Editing a nanobody against protease synthase and sporulation negative regulatory protein PAI 1

The target was PAI 1 from Lentisphaerota, possibly a single domain of it: MDIHLRILDKAELALVRRVADIVWPITFQEILSPEQMAYMMEMMYAAEVMEREYDEGVSFCGVFDEEKPIGYLAWGRSDSAPDTAKLHKCYLLPEYQGKGIGSMMLNKAKVYAKEAGFAKLRLNVNRNNAKAIKAYVRNGFQTVETVDRAIGHGFFMNDYVMEAEI

The starting nanobody was: QVQLQESGGGLVQAGGSLRLSCAASGSGSGFQRTDWDRQAPGKQRELVATILISGLTYYADSVKGRFTISRDNAKNTVYLQMNSLKPEDTAVYYCNALNFYGGHDLYHYWGQGTQVTVSS

Computed backbone of the complex, before any changes:
């Protein structure tokens, strides 16, 4: 097992969607309806969406075991707080979880944001995603807000906003 | 600053057609989601149609088969083609657009509305 991260170029963003197609159903099967999951996958992982985010300064990173993509993260600036970066995506294939790789990914995201001049790293997490919340708490994140956001068609994102000093 | 401007509203006989336009200015990028909503006097605002950046569309049951939402990326404009209009379609129609950066940072933009009146 030879785990490493690297920054993806725009042509590689399809890799993110391929891993997400595997990880999202497993992560959210008891949290989101199939209909809401399909809607959110289009809103967040359509090629056109990720390419626009890339062009606007979002950094995408792949996580690899040798040549195998096993996870991804995405981060960028927060428009609402100039000293704060936003971790937009952070996912790992289920068979690679529980091995310290998720903590390595979070630490890398903090390093990237700190090197870019940010003092804090912020994320949203579904309140019913207990596994992810526990991982974030272990990695120095605290809940700073609870939000419910209507996203259309009667669907909601029901999240904690969590933040860490970096 | 992003601004949305609706046009194409007016008075039309039942059974007729209108095409609404929603032109965006002040943005170099498209929107993840653009909606047409409507509000009749004394009624709650109703979602009518949605188009996603991927091209996927959604419609309220009350307009399905009669209304078509579309997008022209070169003109940064979203259209609502409304056919077989009924008096019940009388409302102010609002264009609104959303971006979800990373799916969590919501930016929502609203137009001022355009009146559609369908006479019997």
């Amino acid at each position: 097992m030879d785990i490493h991260l690297r920054i993806l170029d725009k042509a590689e963003l399809a890799l993110v969607r391929r891993v997400a197609d595997i990880v999202w159903p497993i992560t959210f099967q008891e949290i989101l309806s199939p209909e809401q999951m399909a809607y959110m996958m289009e809103m967040m992982y359509a090629a056109e969406v990720m390419e626009r985010e890339y062009d606007e300064g979002v950094s995408f990173c792949g996580v690899f075991d040798e040549e195998k993509p096993i996870g991804y993260l995405a981060w960028g600036r927060s428009d609402s707080a100039p000293d704060t970066a936003k971790l937009h995506k952070c996912y790992l294939l289920p068979e690679y979880q529980g091995k310290g790789i998720g903590s390595m990914m979070l630490n890398k995201a903090k390093v990237y944001a700190k090197e870019a001049g940010f003092a804090k790293l912020r994320l949203n997490v579904n309140r019913n995603n207990a596994k992810a919340i526990k991982a974030y708490v272990r990695n120095g994140f605290q809940t700073v807000e609870t939000v419910d956001r209507a996203i259309g068609h009667g669907f909601f994102m029901n999240d904690y906003v969590m933040e860490a000093e970096i | 600053q992003v601004q949305l401007q609706e046009s194409g509203g007016g008075l039309v006989q039942a059974g007729g057609s209108l095409r609404l336009s929603c032109a965006a200015s002040g943005s170099g990028s498209g929107f993840q989601r653009t909606d047409w909503d409507r509000q009749a006097p004394g009624k709650q605002r109703e979602l009518v149609a949605t188009i996603l950046i991927s091209g996927l569309t959604y419609y309220a049951d009350s307009v399905k088969g009669r209304f078509t939402i579309s997008r022209d990326n070169a003109k940064n404009t979203v259209y609502l083609q409304m056919n077989s209009l009924k008096p019940e379609d009388t409302a102010v129609y609002y264009c609104n657009a959303l971006n979800f950066y990373g799916g969590h940072d919501l930016y929502h933009y609203w137009g001022q509305g355009t009146q559609v009146t369908v006479s019997s």

The site included target helix residues Y39, E42, M43 and R52, strand residues K86, H88 and I151, and loop residues D79 and H153. The nanobody's CDR1 and CDR2 loops mostly faced the helical part, while CDR3 reached across to the strands. Numbering is sequential along each chain and follows no antibody scheme. All structures and binding effects described here, however believable, were computed rather than measured. Each design made one edit to the best one so far, called the parent sequence.

The first design changed R to N at position 33, in CDR1, where arginine had hydrogen-bonded to target Y39 and the backbone of I151. It ranked far lower than the parent sequence and was discarded. No reliable binding pose emerged, so the contacts could not explain the drop.

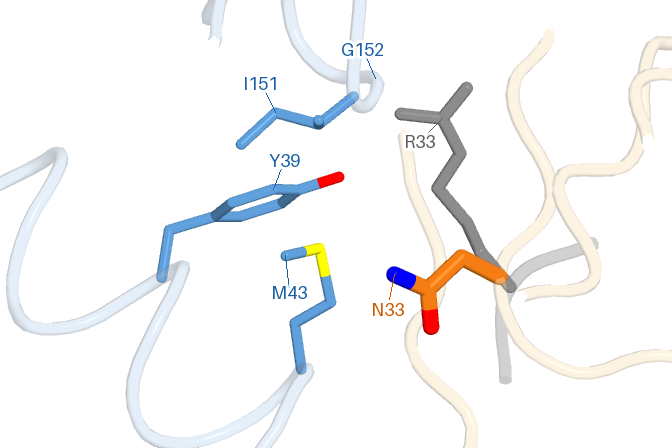
R (gray) to N (orange) at position 33, with target Y39, M43, I151 and G152 in blue. Only one of the repeated predictions is pictured each time, with dashes for its possible hydrogen bonds; the discussion ignores those that don't recur across predictions.

In CDR3, Y to D at position 107 replaced a tyrosine that lay against target D79 and hydrogen-bonded to it. This design ranked lower and was dropped. Its placement was uncertain, but an aspartate facing D79 would probably have been repelled by the like charge.

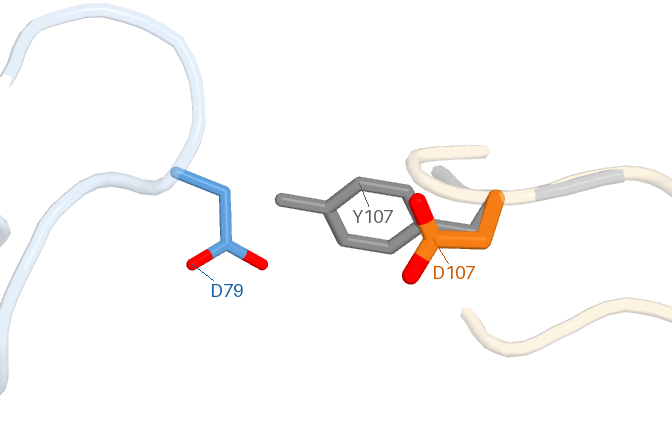
Y to D at position 107, overlaid on the parent's pose, with target D79.

The edit Q to N at position 32 shortened a CDR1 side chain that touched target V49 and R52 and hydrogen-bonded to R52 and the M43 backbone. The design ranked higher and became the parent sequence. Asparagine kept both bonds and rested against M43, and the backbone of binder F100 gained a bond to target R52. The shorter amide apparently fitted better, although binder R33 lost its bond to target I151 and binder Y58 left target Y39.

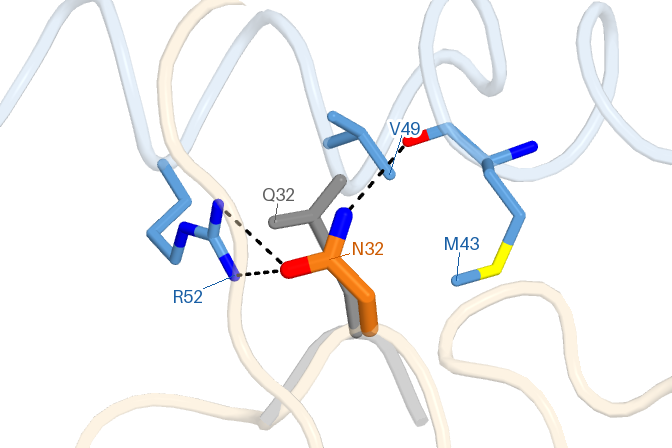
Q to N at position 32, with target M43, V49 and R52.

Next, F to V at position 100 removed a CDR3 ring that sat against target M43. The rank was about the same, and the parent sequence stayed. Valine kept the backbone bond to target R52 but lost M43, which binder L98 now touched, perhaps in compensation.

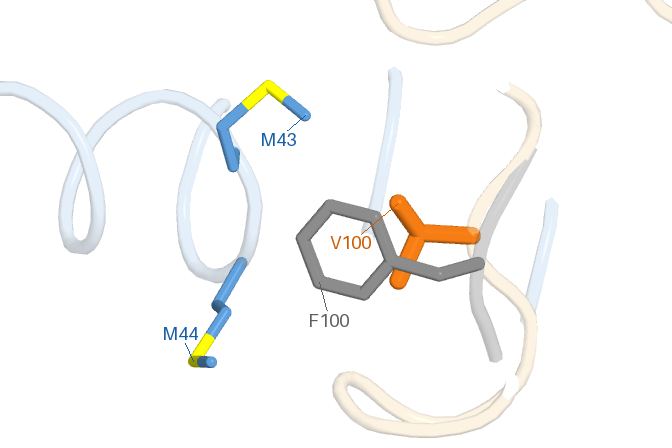
F to V at position 100, with target M43 and M44.

In CDR2, L to F at position 52 enlarged a residue that had only grazed target E42 and M43. This design ranked higher, and the edit was carried forward. The ring lay against target Y39, E42 and M43, probably covering surface that leucine could not reach. Elsewhere, binder S29 hydrogen-bonded to target R52, binder R33 regained target I151 and binder L47 met target G152, while binder N32 and R33 lost contact with M43.

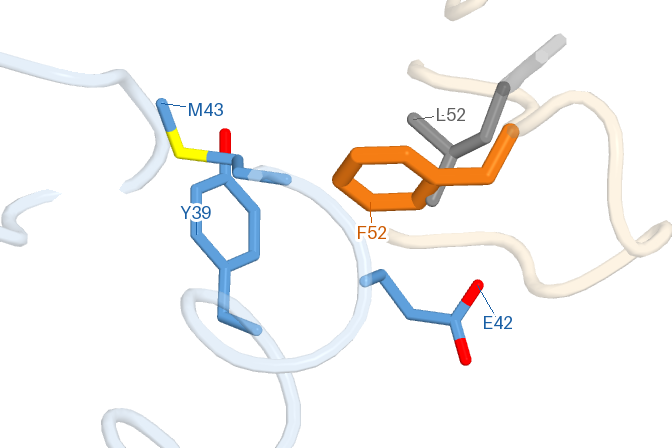
L to F at position 52, with target Y39, E42 and M43.

The edit H to S at position 104 replaced a CDR3 histidine that rested on target N124 and M157, its backbone bonded to R149. The result ranked lower, so histidine stayed. Serine kept the backbone bond and added a hydrogen bond to target K86, and binder Y107 settled against target D79. These gains apparently did not repay the lost ring packing.

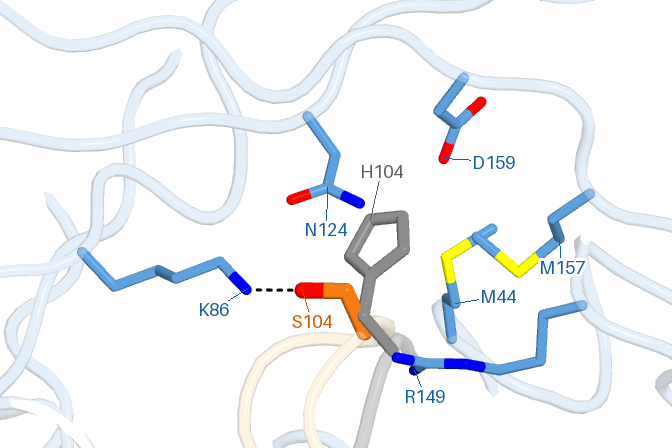
H to S at position 104, with target residues including K86, N124, R149 and M157.

Another design changed N to W at position 32, where asparagine then touched target V49 and hydrogen-bonded to R52. It ranked far lower and was set aside, with no dependable pose. Since glutamine and asparagine had both been accommodated, the position probably suited a modest amide that could accept a bond from R52, and lacked room for an indole.

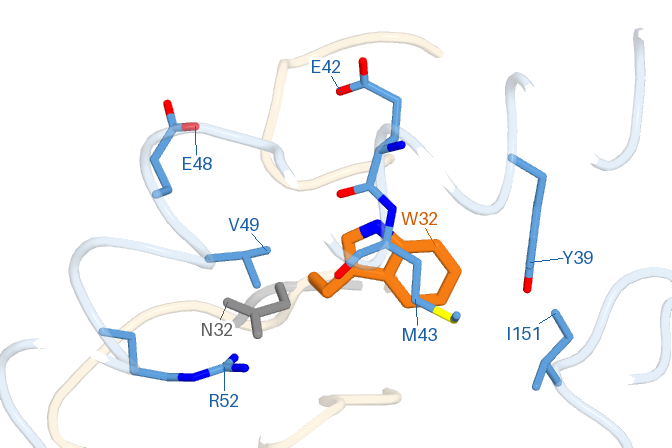
N to W at position 32, with target residues including M43, V49 and R52.

In CDR2, Y to S at position 58 took away a ring lying against target Y39 and H153. The design ranked far below the parent sequence, which was retained. The complex could not be modelled with confidence, but serine was presumably too small to replace the aromatic packing.

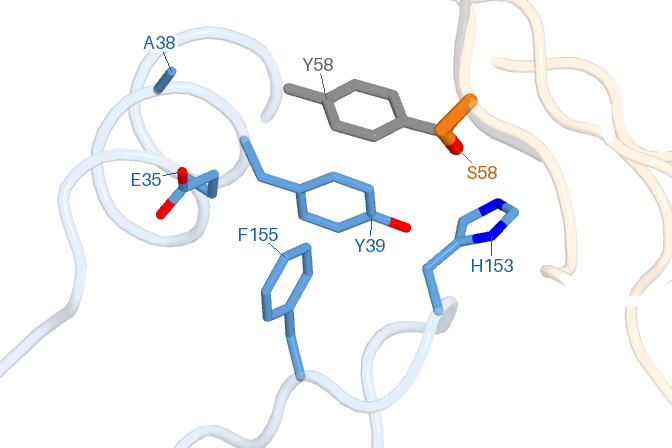
Y to S at position 58, overlaid on the parent's pose, with target residues including Y39 and H153.

The edit R to S at position 33 removed the arginine that bonded to target Y39 and the I151 backbone. This design ranked higher and became the parent sequence. Binder S33, N32 and L98 all met target M43, and N32 recovered its bond to that residue's backbone. Binder S29 lost its bond to target R52, and binder L47 and Y58 lost target G152 and Y39, respectively. A very small residue may have let the loops close around M43. Asparagine had fared far worse, but it was both larger than serine and tested in an earlier parent sequence.

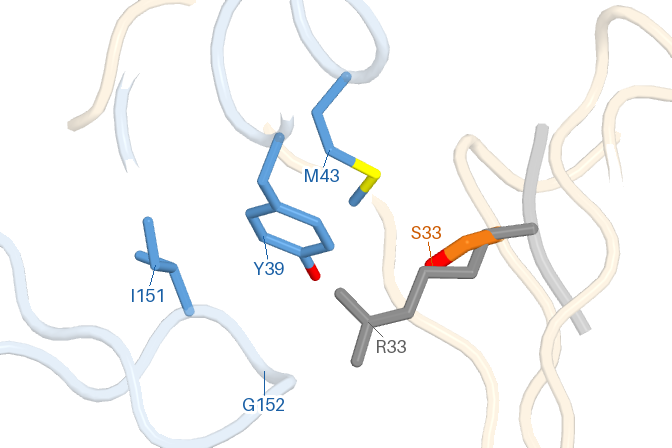
R to S at position 33, with target Y39, M43, I151 and G152.

Nearby, S to Y at position 29 replaced a serine that touched target R52 and hydrogen-bonded to E56. The rank hardly moved, and serine was kept. Tyrosine found no consistent partner, suggesting that the serine's contacts had contributed little.

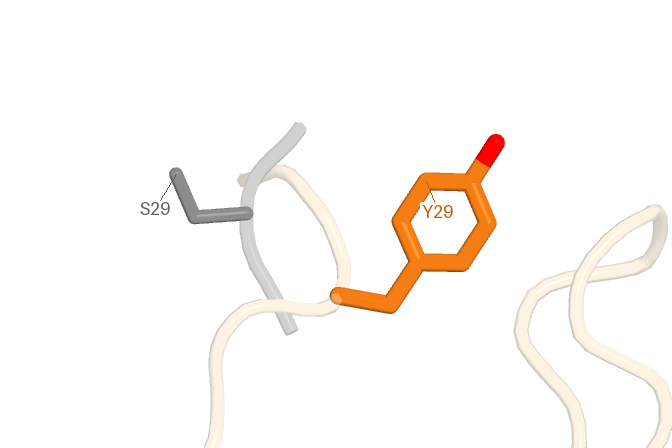
S to Y at position 29, with the parent overlaid on the new pose and no target residue near enough to draw.

The edit L to Y at position 98 altered a CDR3 residue resting on target M43. It ranked about level with the parent sequence and was not adopted. Tyrosine kept M43 and also reached target G152, so there seemed to be room for a ring but little benefit from one.

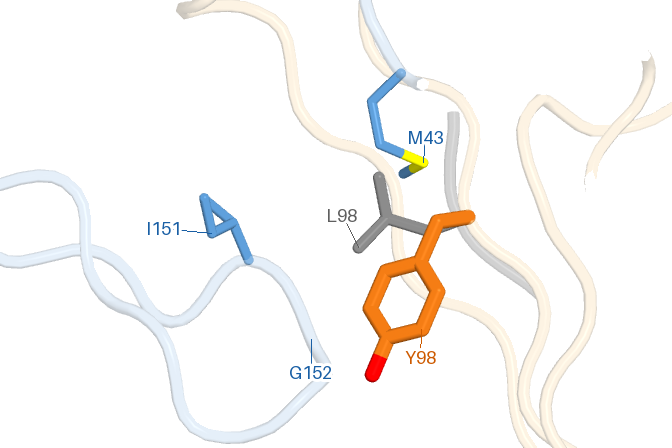
L to Y at position 98, with target M43, I151 and G152.

Then Y to S at position 107 replaced a tyrosine that by this stage only brushed target D79. The ranking was essentially unchanged, and tyrosine stayed. Serine made no lasting contact. With the ring dispensable here, the earlier penalty for aspartate more likely came from its charge, although the parent sequences differed.

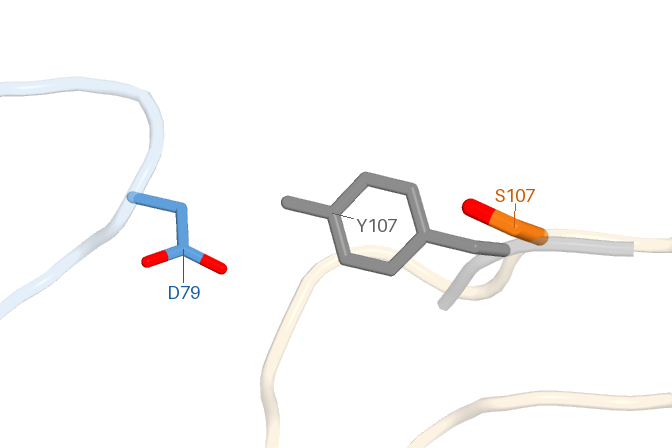
Y to S at position 107, with target D79.

The edit F to Y at position 100 added a hydroxyl to the ring lying against target M43 and M44. The design ranked lower and was discarded. Tyrosine touched target M44 and M157 but no longer M43, and binder Y58 lost target H153. The polar hydroxyl may have been poorly suited to these nonpolar methionines, displacing the ring.

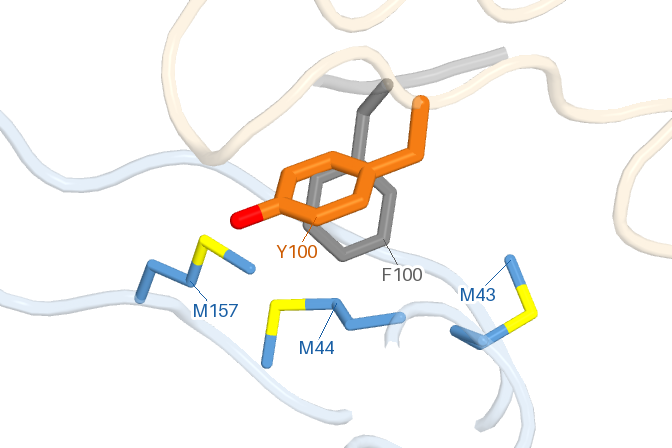
F to Y at position 100, with target M43, M44 and M157.

In CDR1, F to Q at position 31 changed a residue in marginal contact with target R52. The two designs ranked about equally, so the parent sequence stood. Glutamine also only skimmed R52, suggesting that this side chain mattered little to the interface.

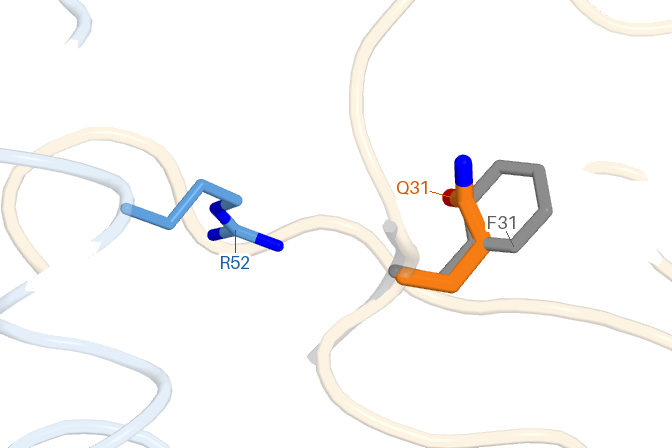
F to Q at position 31, with target R52.

The edit L to V at position 106 shortened a CDR3 side chain set against target R149 and I151. It ranked higher and was kept. Valine held both contacts, while binder H108 gained a hydrogen bond to the target A150 backbone and binder H104 lost one to target N124. The compact, beta-branched residue may have seated the loop better along the target strand.

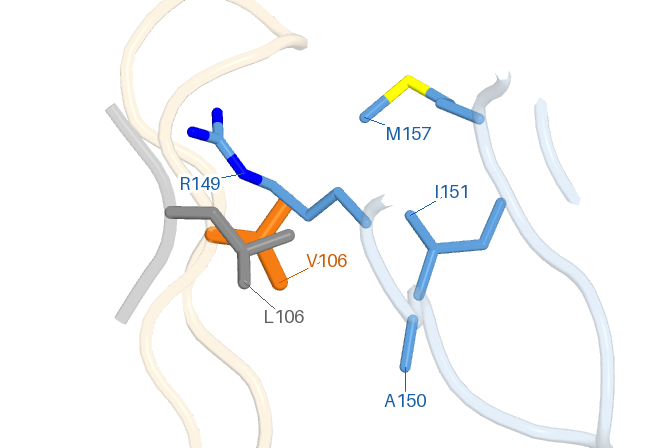
L to V at position 106, with target R149, A150, I151 and M157.

The edit F to W at position 100 enlarged a residue that touched target M43, M44 and I151, its backbone bonded to R52. The rank stayed about the same, and phenylalanine was retained. Tryptophan made the same contacts. Taken with valine and tyrosine, this suggested that nonpolar character mattered more here than size.

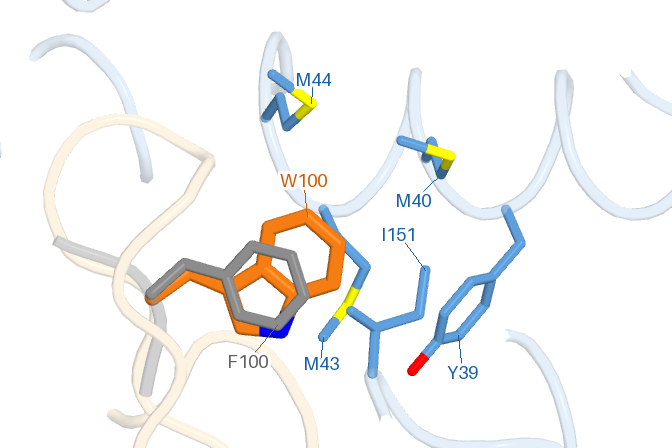
F to W at position 100, with target residues including M43, M44 and I151.

The best design carried Q to N at position 32, R to S at position 33, L to F at position 52 and L to V at position 106. It ranked far higher than the start, and its interface was predicted with confidence.

Its sequence was: QVQLQESGGGLVQAGGSLRLSCAASGSGSGFNSTDWDRQAPGKQRELVATIFISGLTYYADSVKGRFTISRDNAKNTVYLQMNSLKPEDTAVYYCNALNFYGGHDVYHYWGQGTQVTVSS

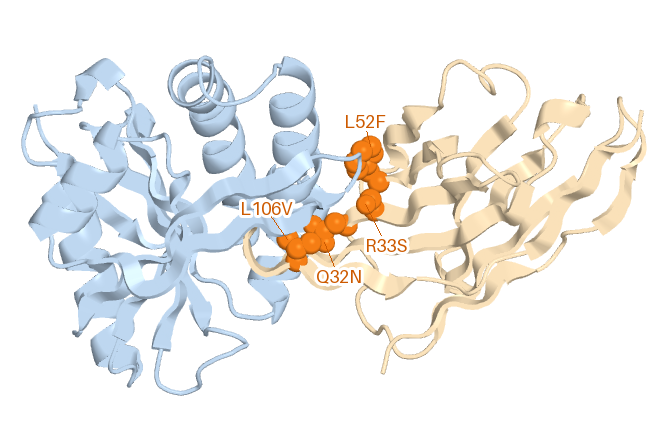
The final complex, with the target pale blue, the binder pale orange and the edited side chains as orange spheres.

Overall, the predictions favored a binder that surrounded target M43 and offered hydrogen bonds to target R52. On the binder, that meant a short amide at position 32, serine at 33, an aromatic ring at 52 and a hydrophobic side chain at 100. They also favored tyrosine at 58 against target H153, histidine at 104 against target N124, and valine at 106 against target R149 and I151. Binder Y101 against target H88, and the salt bridge from binder D105 to target K86, were present at the start and end but untested. Binder positions 29, 31 and 98 tolerated the edits tried. The predictions disfavored tryptophan at 32, asparagine at 33, serine in place of the rings at 58 and 104, a ring hydroxyl at 100, and a negative charge at 107 beside target D79.